The target is a four-helix bundle protein from bacteria, and the binder is a 90-residue minibinder. Every structure and every binding change described here comes from computation, and none has been confirmed by measurement.

Target sequence: MEELKTDYGETKHFTHIEAWKIDRQIRRKIYGIIRILPDERNIVYSLRSQMGRTATSITAIIAEGYGRFHFQENVQFCRQSRSSVYEIQDHLITCLDEGYINEGPLQEVYNLTNSCIEVTNGYIRMLNKQKDQGQEAR

Starting binder sequence: DDKKKAEKFKKQIEKLPKKYKDLLKIAKKQGPKADKLVKRLESTLKKLEKLLKKVKDEEDFAKDIKKFKSKFKWASIRLKILKGLLDDLQ

The two are predicted to dock like this:
């Protein structure tokens, strides 16, 4: 994939998006939690599977939205990614409820997911502003 | 005093089921796209009601208040999370 530069010399690529950077960190944290989940119960298998799929998707959804021509399409992908981050938060609380993780690890990743939601919201506002000004997504 | 603090906390946590029920009502109006969220809200509300029953049955609630505070903190946070999921459906 060819990199594009911003007006200020910054590289224009989805890896530059702050929400994507934080999503990558969240994914790594979730994979770590998945590895310590107990192996032996059907409910744990389903939870592990859902957590893995969601963690894998959050960076991909941001990247796909970045590749869309229309700002409106990108915004919809950003809303999808934000929803997946909410689901990760819910998975983490389920892990706490079942005793699979302690509150410390939960609080750490929860704070990171809140930061992701905050920057995603800012990104959505920026995209909507650019859409209203008739600018083209890249 | 510990007994007074425990009673104030009990009154506070008894408000959560109503908040969950209100959100569940809104989610049910969204149609099939919200079916997963509705099921999640129903499951979470059932767990919350079980937790509240334990609080009522606890012989010495003040001794265990820290354990219950953490559980209700995360139940309150979960309500906000589920509201966010609902908002993204609308």
């Amino acid at each position: 994939m060819e990199e594009l530069k911003t007006d200020y010399g910054e590289t224009k690529h989805f890896t530059h998006i702050e929400a994507w950077k934080i999503d990558r960190q969240i994914r790594r944290k979730i994979y770590g939690i998945i590895r310590i989940l107990p192996d032996e119960r059907n409910i744990v298998y389903s939870l592990r599977s859902q957590m893995g799929r969601t963690a894998t998707s959050i960076t991909a959804i941001i990247a796909e939205g970045y590749g869309r021509f229309h700002f409106q399409e990108n915004v919809q992908f950003c809303r999808q990614s934000r929803s997946s981050v909410y689901e990760i938060q819910d998975h983490l609380i389920t892990c706490l409820d079942e005793g699979y993780i302690n509150e410390g690890p939960l609080q750490e990743v929860y704070n990171l997911t809140n930061s992701c939601i905050e920057v995603t919201n800012g990104y959505i506002r920026m995209l909507n502003k650019q859409k209203d000004q008739g600018q083209e997504a890249r | 005093d510990d007994k007074k603090k425990a009673e104030k906390f009990k009154k506070q946590i008894e408000k959560l089921p109503k908040k969950y029920k209100d959100l569940l009502k809104i989610a049910k109006k969204q149609g099939p796209k919200a079916d997963k969220l509705v099921k999640r809200l129903e499951s979470t509300l059932k767990k919350l009601e079980k937790l509240l029953k334990k609080v009522k049955d606890e012989e010495d609630f003040a001794k265990d208040i820290k354990k219950f505070k953490s559980k209700f903190k995360w139940a309150s946070i979960r309500l906000k999370i589920l509201k966010g999921l609902l908002d993204d459906l609308q």

The target site lies on helices and mixes three kinds of surface. Acidic residues (E87, D90, D97, E98, E103) dominate much of it, a basic pair (R79, R82) sits at one end, and tyrosines and greasy side chains (Y86, I93, L96, L106, Y110) lie among them. The binder meets this site mostly with its helix 3, helped by helix 2. Each candidate below starts from the best design so far.

The first candidate carries S70Y, I81W and G84I, all on the binder's helix 3. S70 hydrogen-bonds to target E103, I81 rests against Y86 and Q89, and G84 only grazes Y86. Together the three mutations are predicted to be a large loss for binding. The model finds no reliable placement for this variant, so no new contacts can be read. Three larger side chains at once may be too much bulk for this surface. The starting design remains the best design so far.

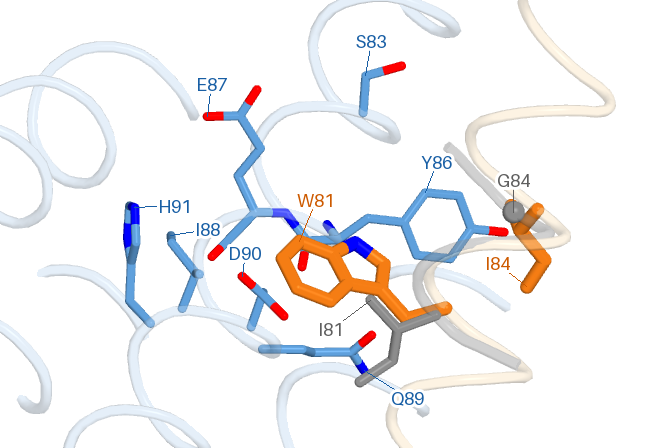
I81W and G84I on the binder, with the old side chains in gray, the new ones in orange and target residues including Y86, Q89 and D90 in blue. The close-ups each come from a single predicted structure, whose polar contacts are dashed; the text goes by what most predictions agree on, which may be fewer bonds.

The next candidate combines I77E, R78N and D88Y on helix 3. I77 sits against Y110. R78 forms salt bridges with D90 and D97, hydrogen-bonds to T94 and to the backbone of D90, and lies against I93. D88 pairs with R79 and R82, hydrogen-bonds to S83, and its backbone hydrogen-bonds to R79. With this variant in place, the binder is predicted to bind the target far more loosely. Its docking is too uncertain to show new contacts. A likely factor is the lost charge at 78 and 88, where the target offers opposite charges. The starting design stays in front.

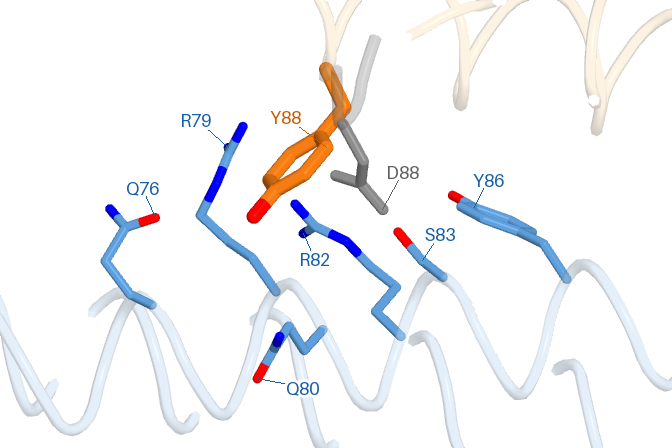
D88Y near target residues R79, R82, S83 and Y86.

Another candidate brings K73R, I77T and R78E. K73 forms a salt bridge with E103 and a hydrogen bond to Q107, while I77 and R78 hold the contacts just described. What happens to binding with this trio is that it is expected to go down sharply. Again the model gives no dependable interface. R78E probably hurts, since it sets a negative charge facing D90 and D97, but the three mutations are not separated. Nothing is carried forward.

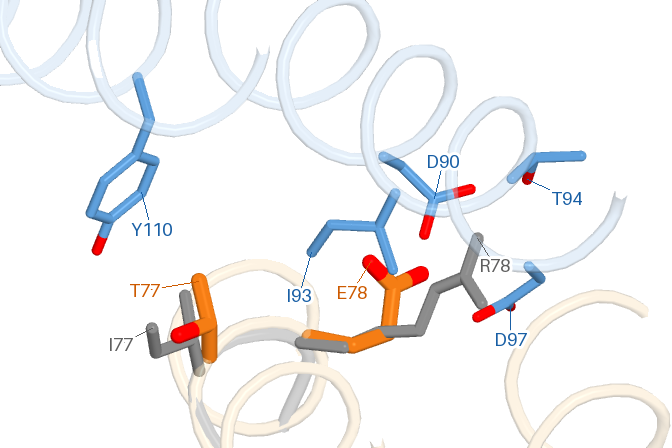
R78E and I77T near target residues D90, I93, T94, D97 and Y110.

The next candidate pairs W74I with G84L. W74, in the middle of helix 3, covers I93, L96, E103, L106, Q107 and Y110, and also hydrogen-bonds to E103. G84 touches Y86 only lightly. When both mutations are applied, contact with the target should weaken greatly, according to the prediction. No trustworthy arrangement emerges for the variant. Isoleucine is smaller than tryptophan and cannot hydrogen-bond through its side chain, which may explain part of the loss; G84L could contribute too. The best design so far is unchanged.

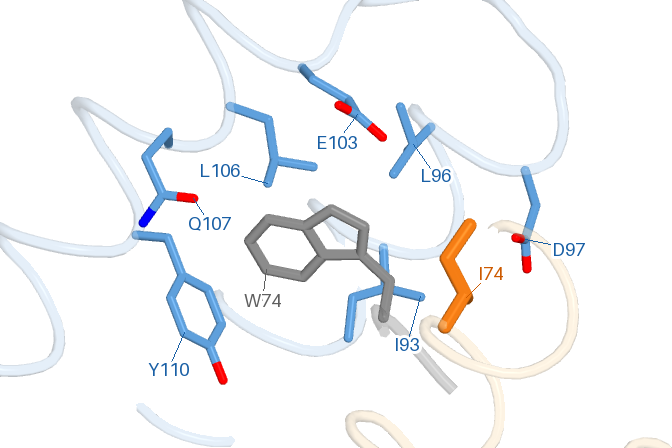
W74I among target residues I93, L96, E103, L106, Q107 and Y110.

Now R40D, on helix 2, joins R78K on helix 3. R40 forms a salt bridge with D90, the same acidic residue that R78 reaches along with D97, T94 and I93. The pair is predicted to be a large loss for binding. The new contacts cannot be read with any confidence. R40D plausibly replaces attraction to D90 with repulsion; R78K keeps the positive charge, so its share of the loss is unclear. The starting design is kept.

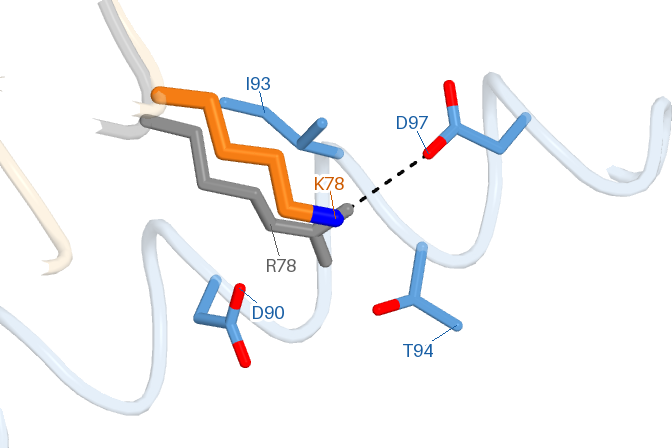
R78K near target residues D90, I93, T94 and D97.

A further candidate makes S70T and I81E. S70 hydrogen-bonds to E103, and I81 sits against Y86 and Q89. Once both are adopted, the binder is modelled as binding the target much more loosely. The computed complex is not firm enough to list replacements. Threonine is a modest change from serine, whereas I81E puts a charge where a greasy side chain met a tyrosine, so I81E is the likelier culprit, though the pair leaves this unproven. The best design so far stands.

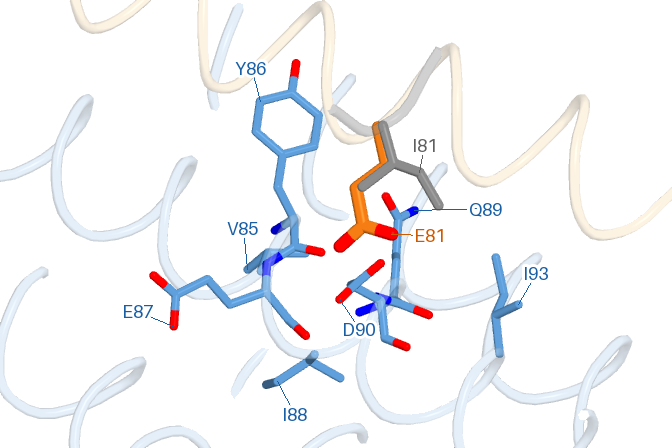
I81E near target residues Y86, Q89, D90 and I93.

The next candidate combines R40K on helix 2 with S70Y and L85K on helix 3. R40 pairs with D90, S70 hydrogen-bonds to E103, and L85 nestles against S83, Y86 and E87. What happens to binding with these three is that it is predicted to go down by a large margin. Here the new contacts are visible: K40 keeps the salt bridge with D90, Y70 lies against E103, and K85 touches only Y86. D88 also loses its hydrogen bond to S83. The smaller greasy contact at 85 may matter, but these modest shifts do not fully explain so large a drop. The variant is set aside.

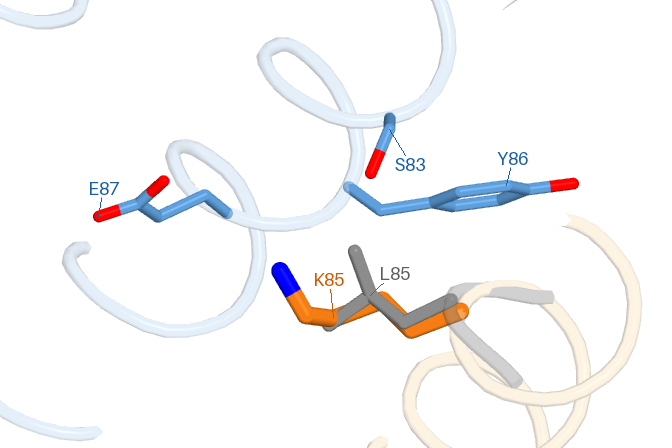
L85K near target residues S83, Y86 and E87.

Another candidate carries K47R on helix 2, with R78K and I81M on helix 3. K47 forms a salt bridge with E98, R78 holds its network around D90 and D97, and I81 meets Y86 and Q89. When the three are applied, contact with the target should weaken greatly, by prediction. No interface can be assigned with confidence. All three mutations preserve the general character of the side chain, so charge and polarity alone do not account for the result. The starting design still leads.

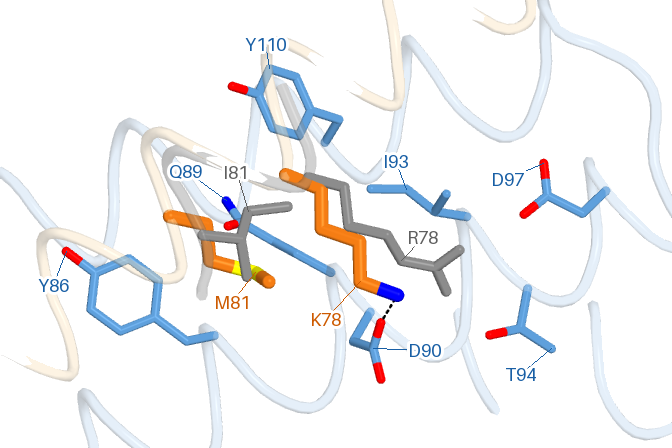
R78K and I81M near target residues Y86, Q89, D90, I93 and D97.

The next candidate makes G84K and D88E, near the end of helix 3. G84 grazes Y86, while D88 pairs with R79 and R82, hydrogen-bonds to S83, and bonds to R79 through its backbone. The two together are predicted to be binding-neutral. K84 now rests against Y86, and E88 keeps both salt bridges and touches S83, though the hydrogen bonds at 88 are gone. Retaining the negative charge opposite two arginines probably helps hold the balance. The best design so far is not replaced.

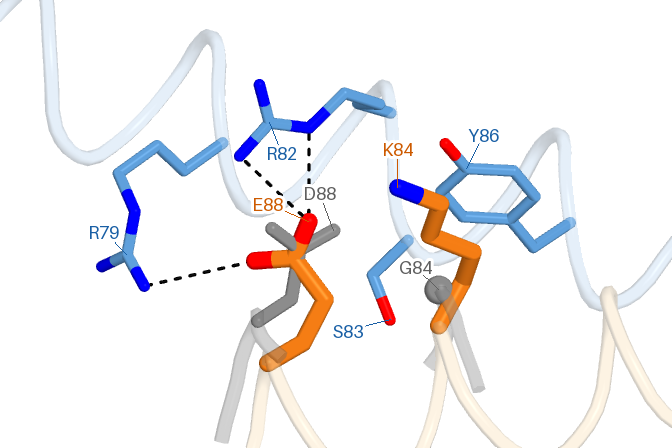
D88E and G84K near target residues R79, R82, S83 and Y86.

Next come D88N and Q90L. D88 holds the contacts with R79, R82 and S83, and Q90, in the loop after helix 3, only brushes R79. With both in place, the binder is predicted to bind the target more loosely, a plain loss. N88 makes only marginal contact with its former partners, and L90 has no lasting contact. Asparagine is neutral, so losing the attraction to the arginines is a reasonable explanation. The starting design is retained.

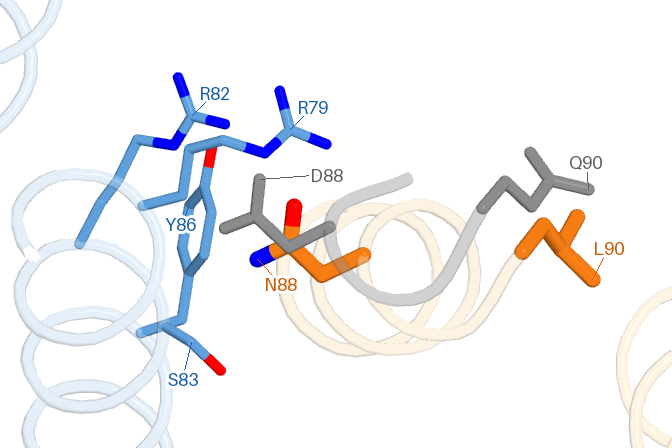
D88N and Q90L near target residues R79, R82, S83 and Y86.

Another candidate joins S70V with D88E. S70 hydrogen-bonds to E103, and D88 has the arginine contacts already described. What happens to binding with this pair is that it is predicted to go up, a plain gain. V70 gives up the hydrogen bond but lies against E103; E88 keeps its salt bridges to R79 and R82 and touches S83 and Y86. D88E also appeared in the neutral pair with G84K, so S70V may contribute, but neither mutation is tested alone. Both are carried forward in the new best design so far.

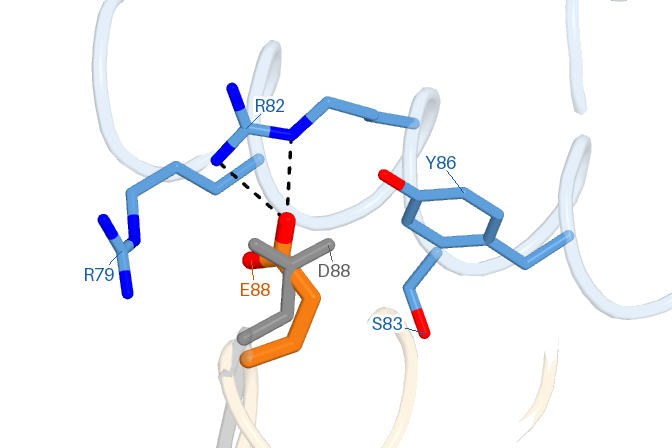
D88E near target residues R79, R82, S83 and Y86.

From this design, the next candidate makes I81E, L85A and E88L. I81 meets Y86 and Q89, L85 meets S83 and Y86, and E88 holds R79 and R82. When the three are applied, contact with the target should weaken greatly, the model suggests. It yields no settled interface to inspect. The trio removes greasy surface at 81 and 85 and the negative charge at 88, any of which could cost binding. The design with V70 and E88 remains the best.

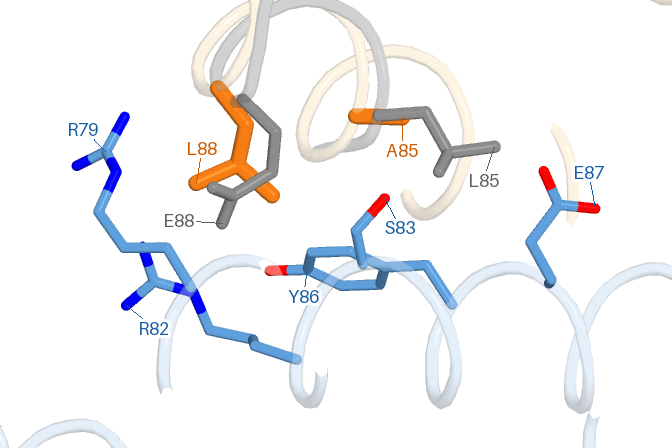
E88L and L85A near target residues R79, R82, S83, Y86 and E87.

A candidate with S43L, K71R and G84N follows. S43, on helix 2, has no lasting contact with the target; on helix 3, K71 barely reaches D97 and G84 barely reaches Y86. The three together are predicted to be a plain gain for binding. R71 now forms a salt bridge with D97 and lies against it, and N84 rests on Y86, while L43 still touches nothing on the target. The added charge pairing at D97 is a likely contributor, though the mutations are not separated. All three are carried forward.

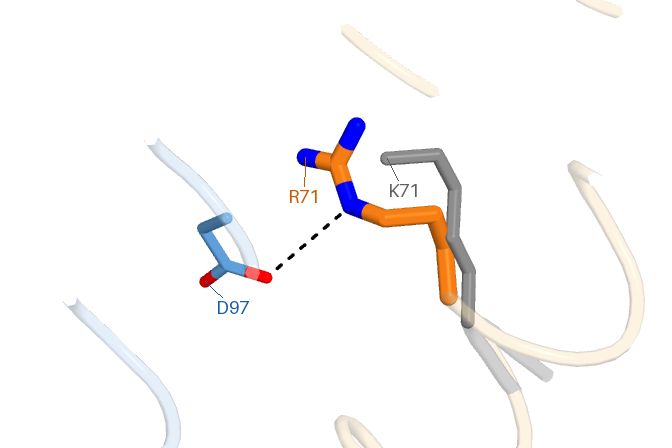
K71R near target residue D97.

The next candidate pairs K47Q on helix 2 with F72H on helix 3. K47 forms a salt bridge with E98, and F72 does not contact the target. Once these are adopted, the binder is predicted to bind the target about as before. Q47 swaps the salt bridge for a hydrogen bond to E98, H72 stays clear of the target, and R40 gains a salt bridge with E87. That new pairing may offset the lost one. The best design so far does not change.

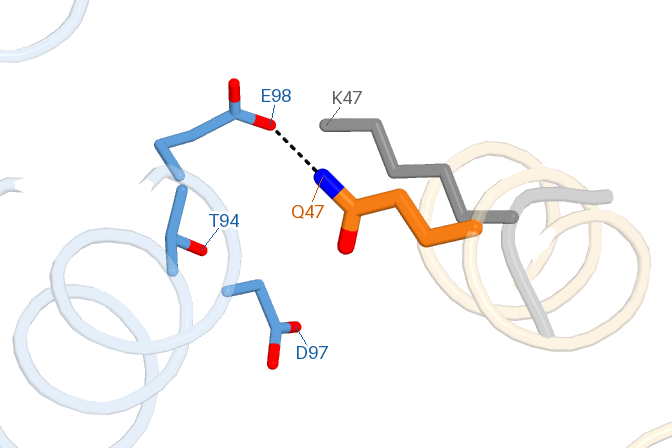
K47Q near target residues T94, D97 and E98.

Another candidate takes K50R on helix 2 with E59K and D60K in the loop before helix 3. None of the three old residues has a lasting target contact. What happens to binding with them is that it is predicted to stay put. The new residues also stay off the target, which fits the lack of effect, although R40 gains a salt bridge with E87. The variant is not kept.

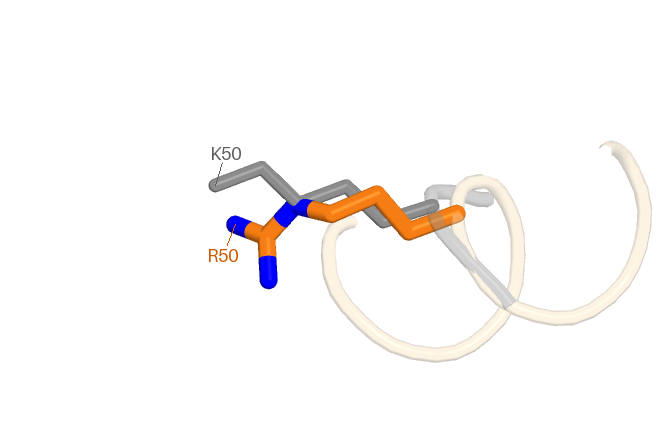
K50R on the binder, with no target residue close enough to be drawn.

Next, R71K and R78E on helix 3 are combined with Q90M in the loop. R71 pairs with D97, R78 bridges D90 and D97 and contacts I93 and T94, and Q90 brushes R79. When they are applied, contact with the target should weaken greatly, by prediction. The variant's placement is too unsure for any contact to be trusted. Reversing the charge at 78, opposite two aspartates, is the most plausible cause. The best design so far stands.

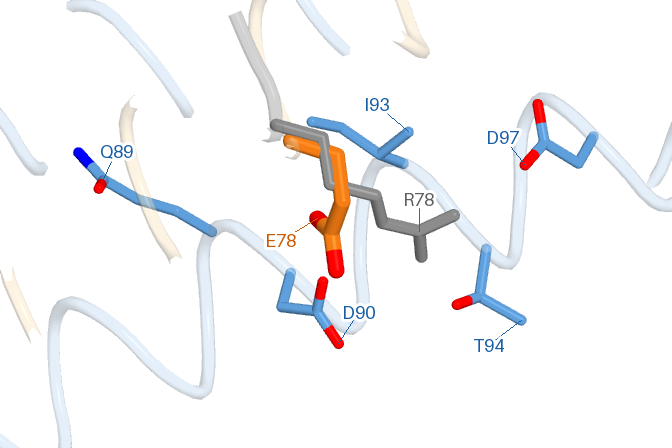
R78E near target residues Q89, D90, I93, T94 and D97.

The following candidate makes K39A on helix 2 and D64H on helix 3. Neither K39 nor D64 has a lasting contact with the target. The pair is predicted to be binding-neutral. A39 and H64 make no target contact either, so there is little at the interface to change. The design is left as it was.

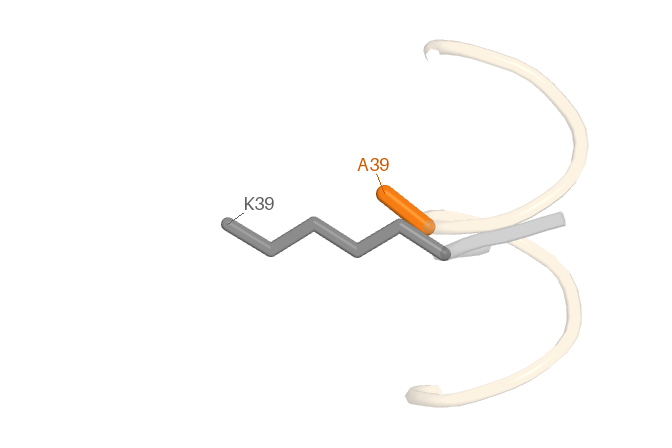
K39A on the binder, with no target residue close enough to be drawn.

Another candidate holds K69Q and L85M, both on helix 3. K69 does not touch the target, and L85 rests on Y86 and E87. With both in place, the binder is predicted to bind the target about as before. M85 covers the same two residues, as one greasy side chain replacing another might. Nearby, R40 gains a salt bridge with E87, and E88 shifts its packing from Y86 to R79. The mutations are not adopted.

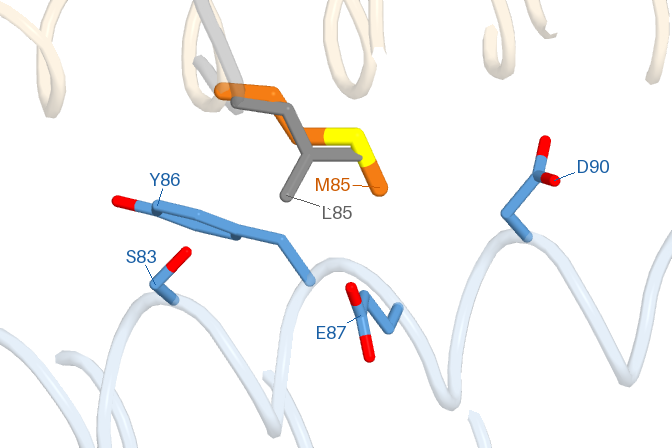
L85M near target residues S83, Y86, E87 and D90.

The next candidate brings E88S and Q90E. E88 pairs with R79 and R82, bonds to R79 through its backbone, and touches S83 and Y86; Q90 only brushes R79. What happens to binding with this pair is that it is predicted to stay put. S88 has just faint contact with S83 and Y86, and E90 has no lasting contact, while R40 gains a salt bridge with E87. That gain may compensate, but the contacts do not clearly explain why so much can be lost at 88 without cost. The pair is not carried forward.

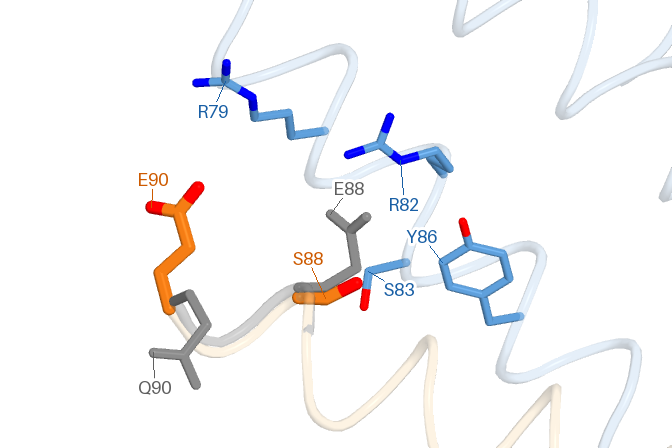
E88S and Q90E near target residues R79, R82, S83 and Y86.

The overall best is therefore the design carrying S43L, S70V, K71R, G84N and D88E, predicted to bind far better than the starting design.

Final binder sequence: DDKKKAEKFKKQIEKLPKKYKDLLKIAKKQGPKADKLVKRLELTLKKLEKLLKKVKDEEDFAKDIKKFKVRFKWASIRLKILKNLLDELQ

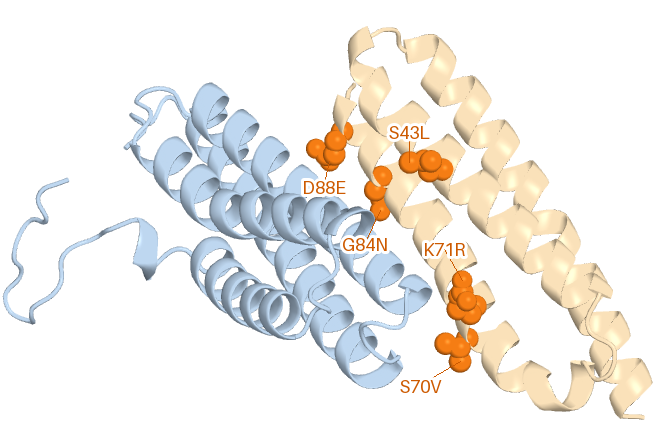
The whole final complex, with the target in pale blue, the binder in pale orange and the side chains that differ from the start as orange spheres.

What the predictions favor is a helix 3 that matches the target's surface stretch by stretch. At its center, W74 offers a broad aromatic face to I93, L96, L106 and Y110, and the one smaller replacement tried comes with a large predicted loss. Greasy side chains suit 77 and 81, beside Y110 and Y86: every change there falls in a losing combination, including I81W and I81M, so I81 looks worth keeping, though no mutation isolates it. Position 85 appears to accept leucine or methionine, while alanine and lysine appear only in losing groups.

Positive charge suits the acidic stretch. R78, facing D90 and D97, is the clearest case: asparagine, glutamate and even lysine all arrive with large predicted losses, always alongside other mutations. R71 adds a pairing with D97, K73 serves E103, and R40 serves D90. K47 pairs with E98, yet glutamine there is tolerated in its one pairing. At 70, valine belongs to a gaining pair, while tyrosine and threonine appear only in losing sets.

Near R79 and R82, a negative side chain at 88 is a sensible choice, but its value is uncertain, because serine there comes out neutral. At 84, asparagine sits within a gaining trio and lysine within a neutral pair, while isoleucine and leucine appear only in losing sets. What to avoid, then, is negative charge facing the target's acids, charge in place of the greasy contacts at 77 and 81, and the loss of the tryptophan at the center.